# Side-chain replacements in a minibinder against a DUF305 protein

How does a small protein grip a helical surface where oily and charged groups lie side by side? This site on a DUF305 domain-containing protein from Alphaproteobacteria mixes leucine, isoleucine and valine with glutamines, acids and bases. A binder must cover the nonpolar atoms while leaving the polar ones either a partner or access to water.

The target sequence is: MTTALGAALIVGTAVFAHDGQMHHLPTSSTTDNSFDAQMGRAMELMNRDMMVAPSGDPDRDFAAMMIPHHQGAVDMARIQLQFGKDPVLRRLAQGIIVEQLQEIDVMKRALTQLPAHLSQPTEPATFNLNHKDF

The starting binder, 85 residues long, is: LRNVDKISSPEDLLAVGRELHAKLQEAAAAGLDDDDFFSEMRRLVRKLYRKAVGLPDAEREPIWAVIEASLPIIEAASRAQDAKQ

Here is the predicted structure of the unmutated complex.
Amino acid sequence: MTTALGAALIVGTAVFAHDGQMHHLPTSSTTDNSFDAQMGRAMELMNRDMMVAPSGDPDRDFAAMMIPHHQGAVDMARIQLQFGKDPVLRRLAQGIIVEQLQEIDVMKRALTQLPAHLSQPTEPATFNLNHKDF
Amino acid sequence: LRNVDKISSPEDLLAVGRELHAKLQEAAAAGLDDDDFFSEMRRLVRKLYRKAVGLPDAEREPIWAVIEASLPIIEAASRAQDAKQ
Repeated sequence: MTTALGAALIVGTAVFAHDGQMHHLPTSSTTDNSFDAQMGRAMELMNRDMMVAPSGDPDRDFAAMMIPHHQGAVDMARIQLQFGKDPVLRRLAQGIIVEQLQEIDVMKRALTQLPAHLSQPTEPATFNLNHKDF
Repeated sequence: LRNVDKISSPEDLLAVGRELHAKLQEAAAAGLDDDDFFSEMRRLVRKLYRKAVGLPDAEREPIWAVIEASLPIIEAASRAQDAKQ
């Protein structure tokens, strides 16, 4: 017997609301699952996660910002598939999801391959033939 | 599964799409925690999507319906992978 772990938001407790920051308990988490409310939450999460402290390495900073940006686009496209009826926009939403999840994978792999201390832009970095294999 | 690059007939693309979906369902039911597996499945679903784009609507729509059925599983796997990072 295996438990599939959906990332379900559990609305069971609110005992850890400290200091007024909003990243742990949405006060309107009760029932507003409208298109507008879900889009607003997707935007808020994306904006929060894109606030990345500069590391001094443009390659690291690009991936760190673009991963949550892409995840936000995927989240919004998923909401469009829940509510939208226009066949063109549904096709675009589906395309956004499949393309941008792949780009997230590429960026995450790139991040794990970066040297931790390398921040010198003298490396030739724009052509990497190995990208064709991914 | 890895014949996606060589497949161009609508019937074969649909068959591969159904196989990908079934493997995703099986992995989700088993609670598989294998980032490389799901990364590869995302790559294959994307290739299937791109190959279907060039087909006439009647042939493309069934393939895209299978892709759409797979999206919740691959999205959940991506979020689970993010939670580990």

All structures and outcomes here are computed predictions, and none has been tested in the laboratory. Each trial makes one or more replacements in the baseline, the best binder so far, and is compared with it.

## Trial 1: R50S

Binder R50, in helix 2, forms a salt bridge with target E99. What happens when it becomes a small, neutral serine?

Prediction: Predicted binding is much weaker, and no reliable bound arrangement emerges. Serine has neither the reach nor the charge of arginine, so the loss of the pairing with E99 is the likely cause.

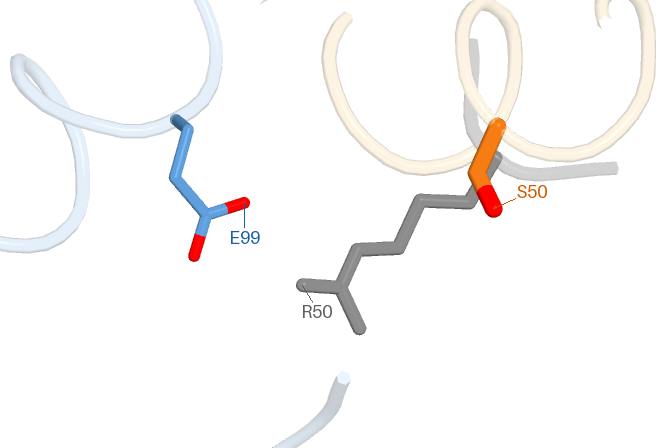
R50S beside target E99, with the old side chain gray, the new one orange and target residues blue. Only one of the repeated predictions is pictured each time, with dashes for its possible hydrogen bonds; the description keeps to bonds found in a majority of the models.

## Trial 2: A29N/Y49K

Binder A29, in helix 1, has no steady contact with the target, while Y49, in helix 2, rests against target Q94, G95 and V98. How do asparagine and lysine fare in their places?

Prediction: The pair is strongly disfavored by the calculation, which cannot place the binder with confidence. Losing a flat ring over the target's glycine and valine is a plausible reason, although the two replacements cannot be judged separately.

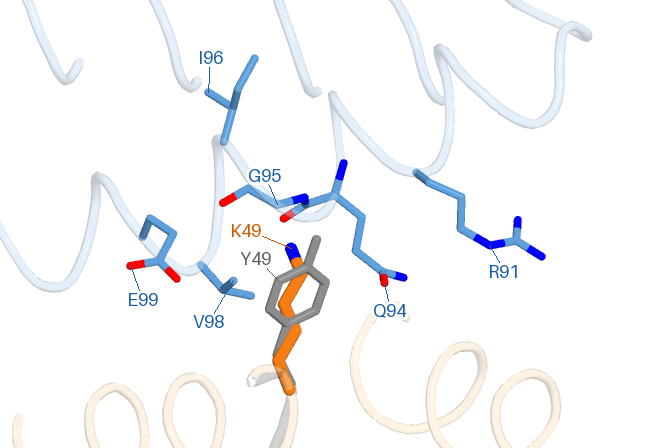
Y49K, overlaid on the baseline pose, with target R91, Q94, G95, I96, V98 and E99.

## Trial 3: R43E

Binder R43, in helix 2, only grazes target Q102. What follows from reversing its charge?

Prediction: Glutamate is predicted to diminish binding greatly, leaving the binder's position uncertain. So slight a contact hardly explains this. The new negative charge may be unwelcome near a target helix bearing E99 and D105.

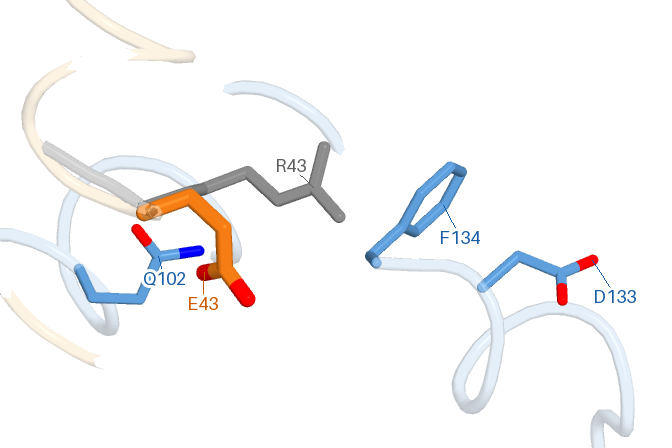
R43E, overlaid on the baseline pose, with target Q102, D133 and F134.

## Trial 4: R43S

What if the same binder arginine, with its light touch on target Q102, becomes serine?

Prediction: Predicted binding is about the same, and the baseline keeps R43. Serine also brushes Q102, and binder L71 gains contact with target Q94. Comparing the two variants suggests that the arginine is dispensable and that the trouble with glutamate comes from adding an acid.

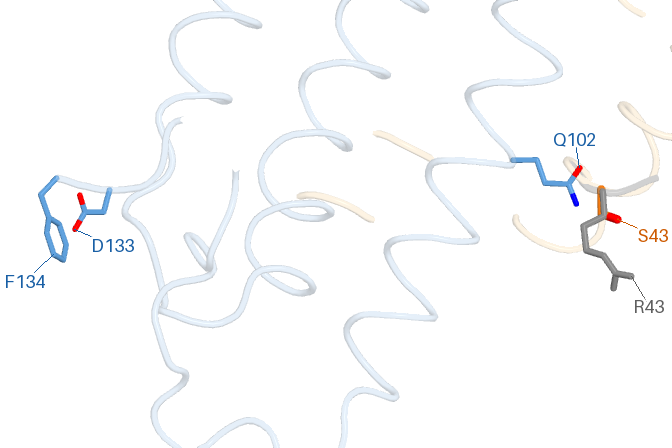
R43S with target Q102, D133 and F134.

## Trial 5: E68N

Binder E68, in helix 3, makes a salt bridge with target R90. What is the effect of a shorter, uncharged asparagine?

Prediction: The replacement is computed to be unfavorable, and the complex has no dependable geometry. An amide can form hydrogen bonds, but it probably cannot replace the attraction between opposite charges.

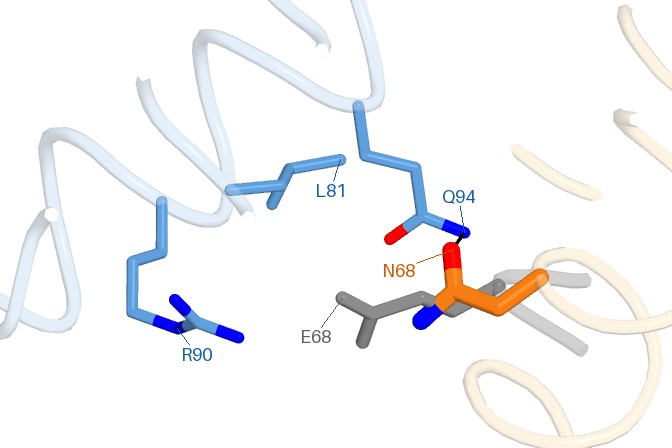
E68N with target L81, R90 and Q94.

## Trial 6: V53R

Binder V53, in helix 2, makes no lasting contact with the target. What does a long, positively charged arginine do here?

Prediction: It is predicted to boost binding greatly, and V53R enters the baseline. The arginine just reaches target E99. Attraction to that acid may contribute, though the faint contact does not fully account for so large a gain.

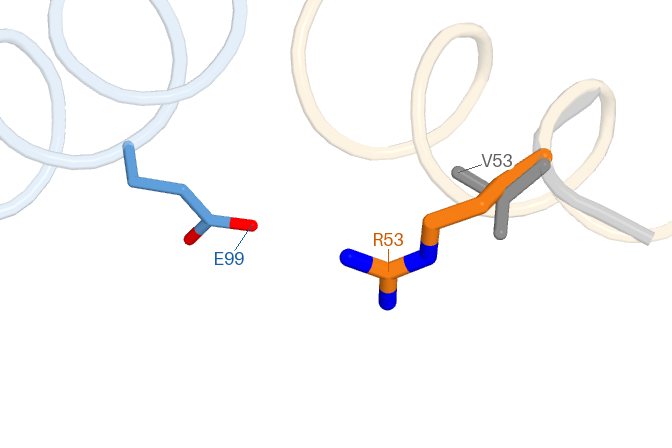
V53R with target E99.

## Trial 7: R42M

Binder R42, in helix 2, lies against target L101 and D105 and forms a salt bridge with the latter. How does flexible, nonpolar methionine compare?

Prediction: Predicted binding is far weaker, so R42 stays. Methionine contacts target Q102 and D105. Binder E68 switches its salt bridge from target R90 to R78, and binder S78 gains a hydrogen bond to target K108. In this setting, the new contacts apparently fail to repay the lost ones.

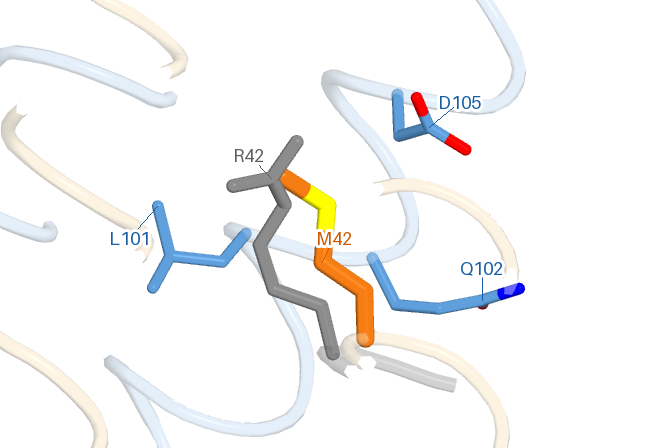
R42M with target L101, Q102 and D105.

## Trial 8: E75W

Binder E75, in helix 3, touches target V74, I97 and L101 and pairs with the charge of target R78. What happens with a large aromatic tryptophan?

Prediction: The calculation disfavors it. Tryptophan lies against target V74 and R78 and hydrogen-bonds to target D75, while binder R79 gains contact with target Q71. Glutamate probably suits the spot better because it combines a salt bridge with contact on I97 and L101.

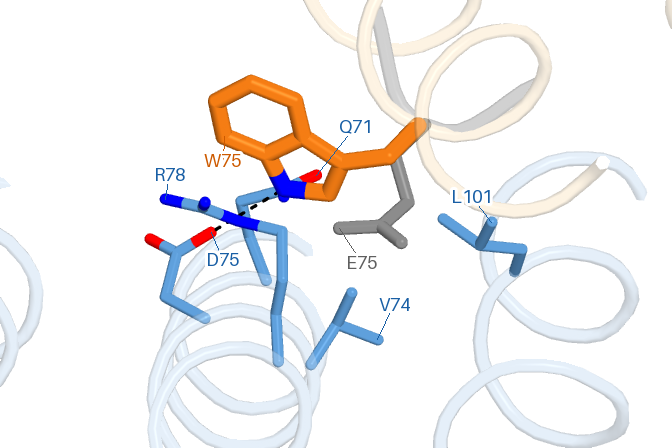
E75W, with the old binder overlaid on the new pose, among target Q71, V74, D75, R78 and L101.

## Trial 9: L71G

Binder L71, in helix 3, nestles against target Q94, I97 and V98. What comes of removing its side chain?

Prediction: Glycine is predicted to diminish binding. It makes only a glancing contact with target R78. The replacement likely uncovers nonpolar surface, and glycine's flexibility may also loosen the helix.

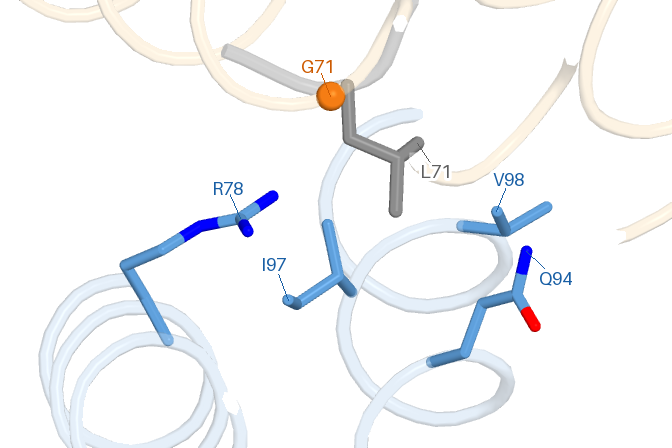
L71G with target R78, Q94, I97 and V98.

## Trial 10: S78Q

Binder S78, in helix 3, is linked to target K108 by a backbone hydrogen bond. How does a longer polar residue, glutamine, fare?

Prediction: It is computed to be unfavorable. Glutamine hydrogen-bonds to target Q71 and leans on target L101, but binder E75 loses its own contact with L101. The longer side chain may simply be competing with its neighbor for the same surface.

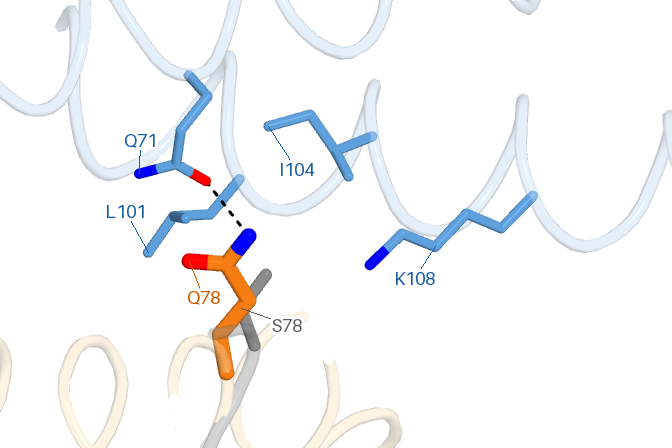
S78Q with target Q71, L101, I104 and K108.

## Trial 11: L71P

Binder L71 still covers target Q94, I97 and V98 in the baseline. What if it becomes proline?

Prediction: Predicted binding is much weaker, with no trustworthy placement of the binder. Like glycine, proline gives up leucine's reach. It also lacks the backbone NH that a helix uses for hydrogen bonding, so distortion of helix 3 could explain the larger penalty.

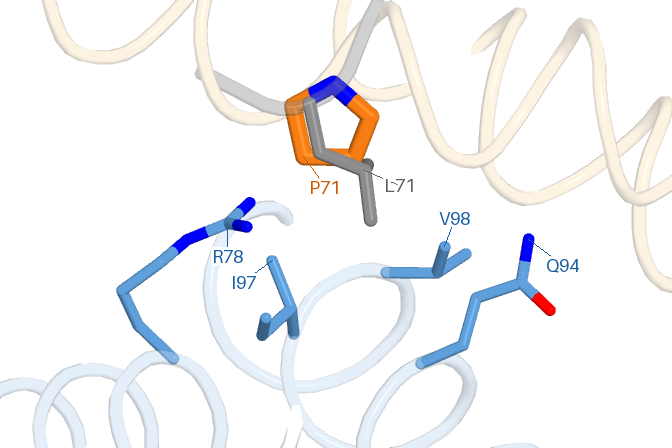
L71P, overlaid on the baseline pose, with target R78, Q94, I97 and V98.

## Trial 12: R79Q

Binder R79, in helix 3, forms a salt bridge with target D75. What changes with glutamine, which is polar but neutral?

Prediction: The replacement is strongly disfavored by the calculation. Glutamine merely skims target Q71 and D75, suggesting that polarity alone cannot stand in for the charge pair.

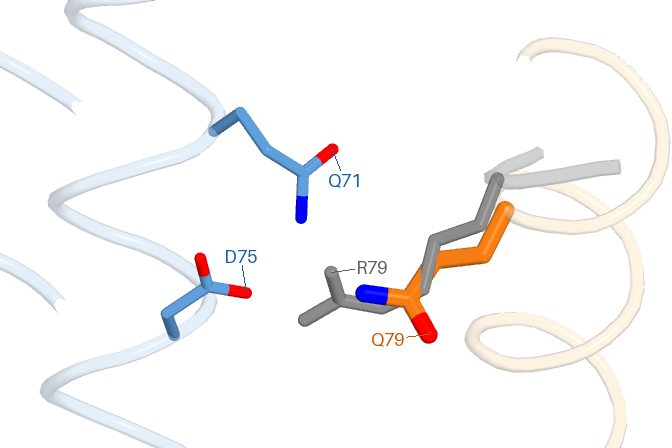
R79Q with target Q71 and D75.

## Trial 13: R79L

Suppose binder R79, the partner of target D75, becomes a nonpolar leucine. How does the design respond?

Prediction: Leucine is predicted to diminish binding sharply. It scarcely reaches target Q71, and the binder shifts. Binder Y49 gains a hydrogen bond to the backbone of target R91, while binder E75 trades packing on target L101 for packing on R78. Both replacements of R79 remove its salt bridge, the likely common cause.

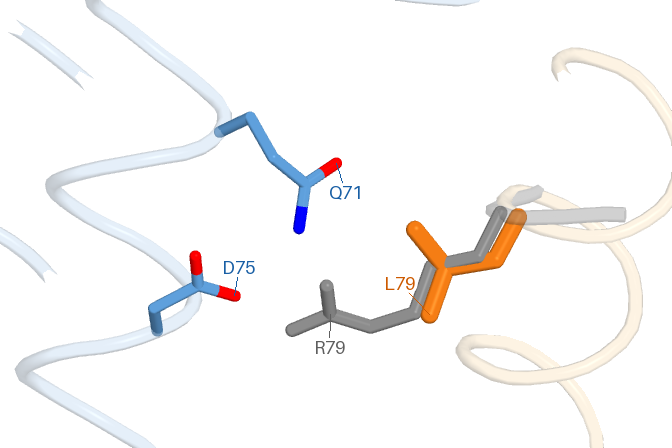
R79L with target Q71 and D75.

## Trial 14: R60Y

Binder R60, in helix 3, sits close to another positive side chain, target R91. What does tyrosine do in its place?

Prediction: Predicted binding is stronger, and R60Y joins V53R in the baseline. Tyrosine rests against target R91 and Q94 and hydrogen-bonds to Q94. The binder repositions, so that its R53 and L55 make backbone hydrogen bonds with R91 and its D57 forms a salt bridge there.

In exchange, binder R42 leaves target L101, and binder W64 loses its contact with R91 and its backbone hydrogen bond with Q94. Relief of charge repulsion probably lets this part of the binder close around R91.

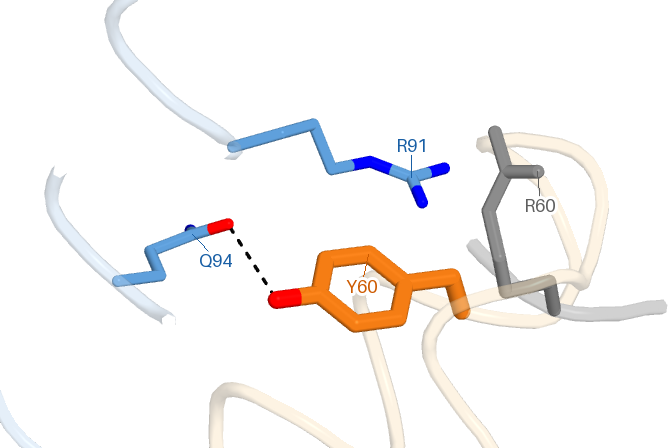
R60Y with target R91 and Q94.

## Trial 15: S39G/V45L

In binder helix 2, S39 lies against target R109, while V45 has no consistent target contact. What results from glycine and leucine at these positions?

Prediction: Computed binding is essentially unchanged, and neither replacement is kept. G39 only brushes R109, and L45 stays out of the interface. Both may be tolerated, or their effects may cancel.

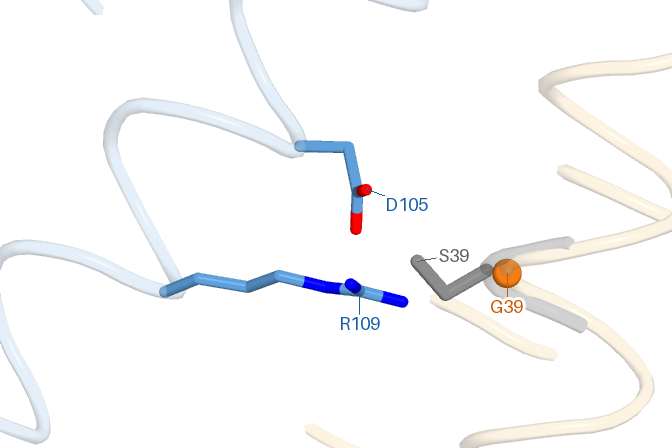
S39G with target D105 and R109.

## Trial 16: D36W/Y49R

Also in helix 2, binder D36 forms a salt bridge with target R109, and binder Y49 covers target G95 and V98. How do tryptophan and arginine compare?

Prediction: The pair is about neutral in the calculation, so the baseline stands. W36 finds no steady partner, R49 still covers G95 and V98, and binder E61 gains a hydrogen bond to target Q94. Arginine's flat end may mimic the ring in a way that lysine cannot, but the baseline and the accompanying replacement both differ from trial 2.

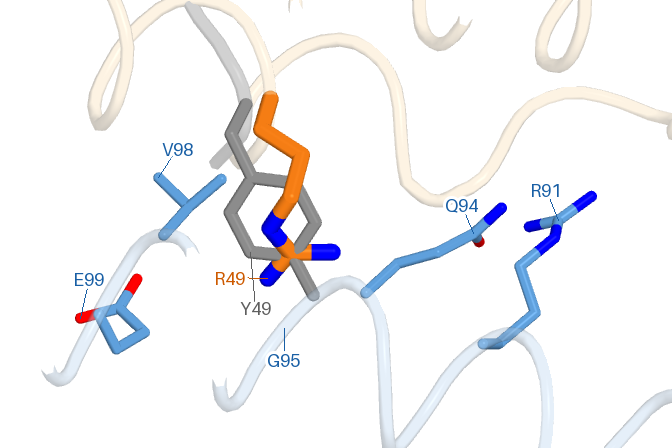
Y49R with target R91, Q94, G95, V98 and E99.

## Trial 17: P56L

Binder P56, in the loop between helices 2 and 3, makes marginal contact with target R91. What happens when it becomes leucine?

Prediction: This is computed to be highly unfavorable. Leucine has no stable target contact, and the binder moves, breaking the links from its R53, L55 and D57 to R91. Binder R42 regains target L101, and binder Y49 reaches target Q94 and the R91 backbone, without making up the loss. Proline's rigidity probably shapes the loop so that its neighbors can engage R91.

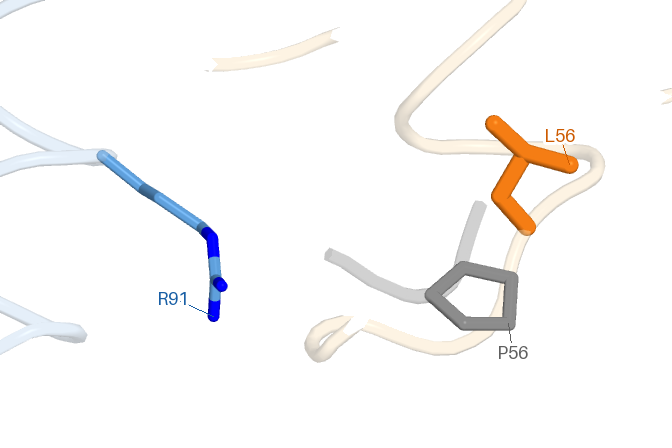
P56L with target R91.

## Trial 18: D35T/R42M

In helix 2, binder D35 lightly touches target R109, and binder R42 rests against target D105 in a salt bridge. What do threonine and methionine do together?

Prediction: The pair is favored by the calculation and is carried forward. T35 still only grazes R109, while M42 settles onto target V98, L101 and Q102. Binder R43 gains a backbone hydrogen bond with Q102, and binder W64 gains contact with target L81 and I97, though binder D82 packs less closely on target K108.

R42M alone is strongly disfavored in trial 7. The pose that follows R60Y may let methionine reach nonpolar surface, or removing the acid at position 35 may matter. Neither replacement can take the credit alone.

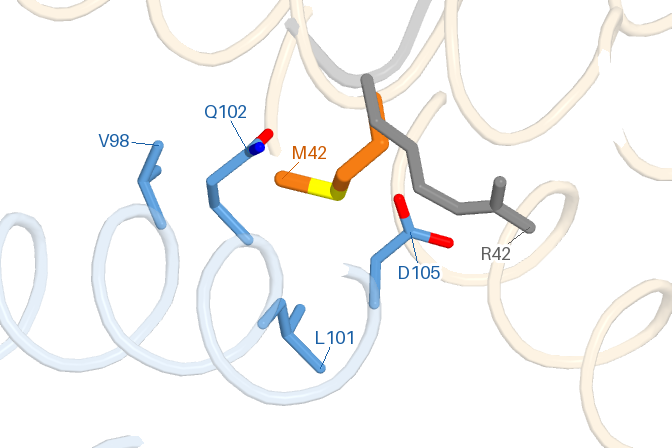
R42M with target V98, L101, Q102 and D105.

## The design with D35T/R42M/V53R/R60Y

The best design overall carries these four replacements. Its predicted binding is much stronger than that of the starting binder, and its interface is modelled with confidence.

Its sequence is: LRNVDKISSPEDLLAVGRELHAKLQEAAAAGLDDTDFFSEMMRLVRKLYRKARGLPDAEYEPIWAVIEASLPIIEAASRAQDAKQ

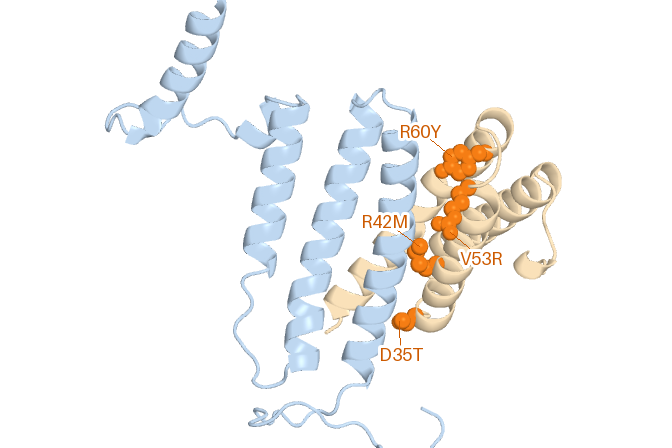
The whole final complex, with the target pale blue, the binder pale orange and the side chains that differ from the start as orange spheres.

## What this target wants from a binder

The predictions favor a nonpolar center framed by matched charges, presented by binder helices 2 and 3. In the center, binder M42, Y49, W64 and L71 together cover target L81, G95, I97, V98 and L101. Substantial side chains suit these positions, although methionine at 42 is favored only in the context of the other replacements, and arginine may serve at 49.

Around the center, the modelled interface sets positive residues at binder positions 46, 50 and 53 against target E99, and acids at 75 and 82 against target R78 and K108. Near target R91, the calculation prefers tyrosine to arginine at binder position 60, with P56 retained and D57 supplying the opposite charge. It also favors keeping binder E68, R79 and the small S78, though E68 and R79 are tested in an earlier pose and are not among the final contacts.

The predictions argue against an acid at binder position 43, glycine or proline at 71, and bulkier side chains such as tryptophan at 75 or glutamine at 78. They also caution against judging a residue by its contacts alone, since binder positions 43, 53 and 56 hardly touch the target when tested, yet replacements there can change predicted binding greatly.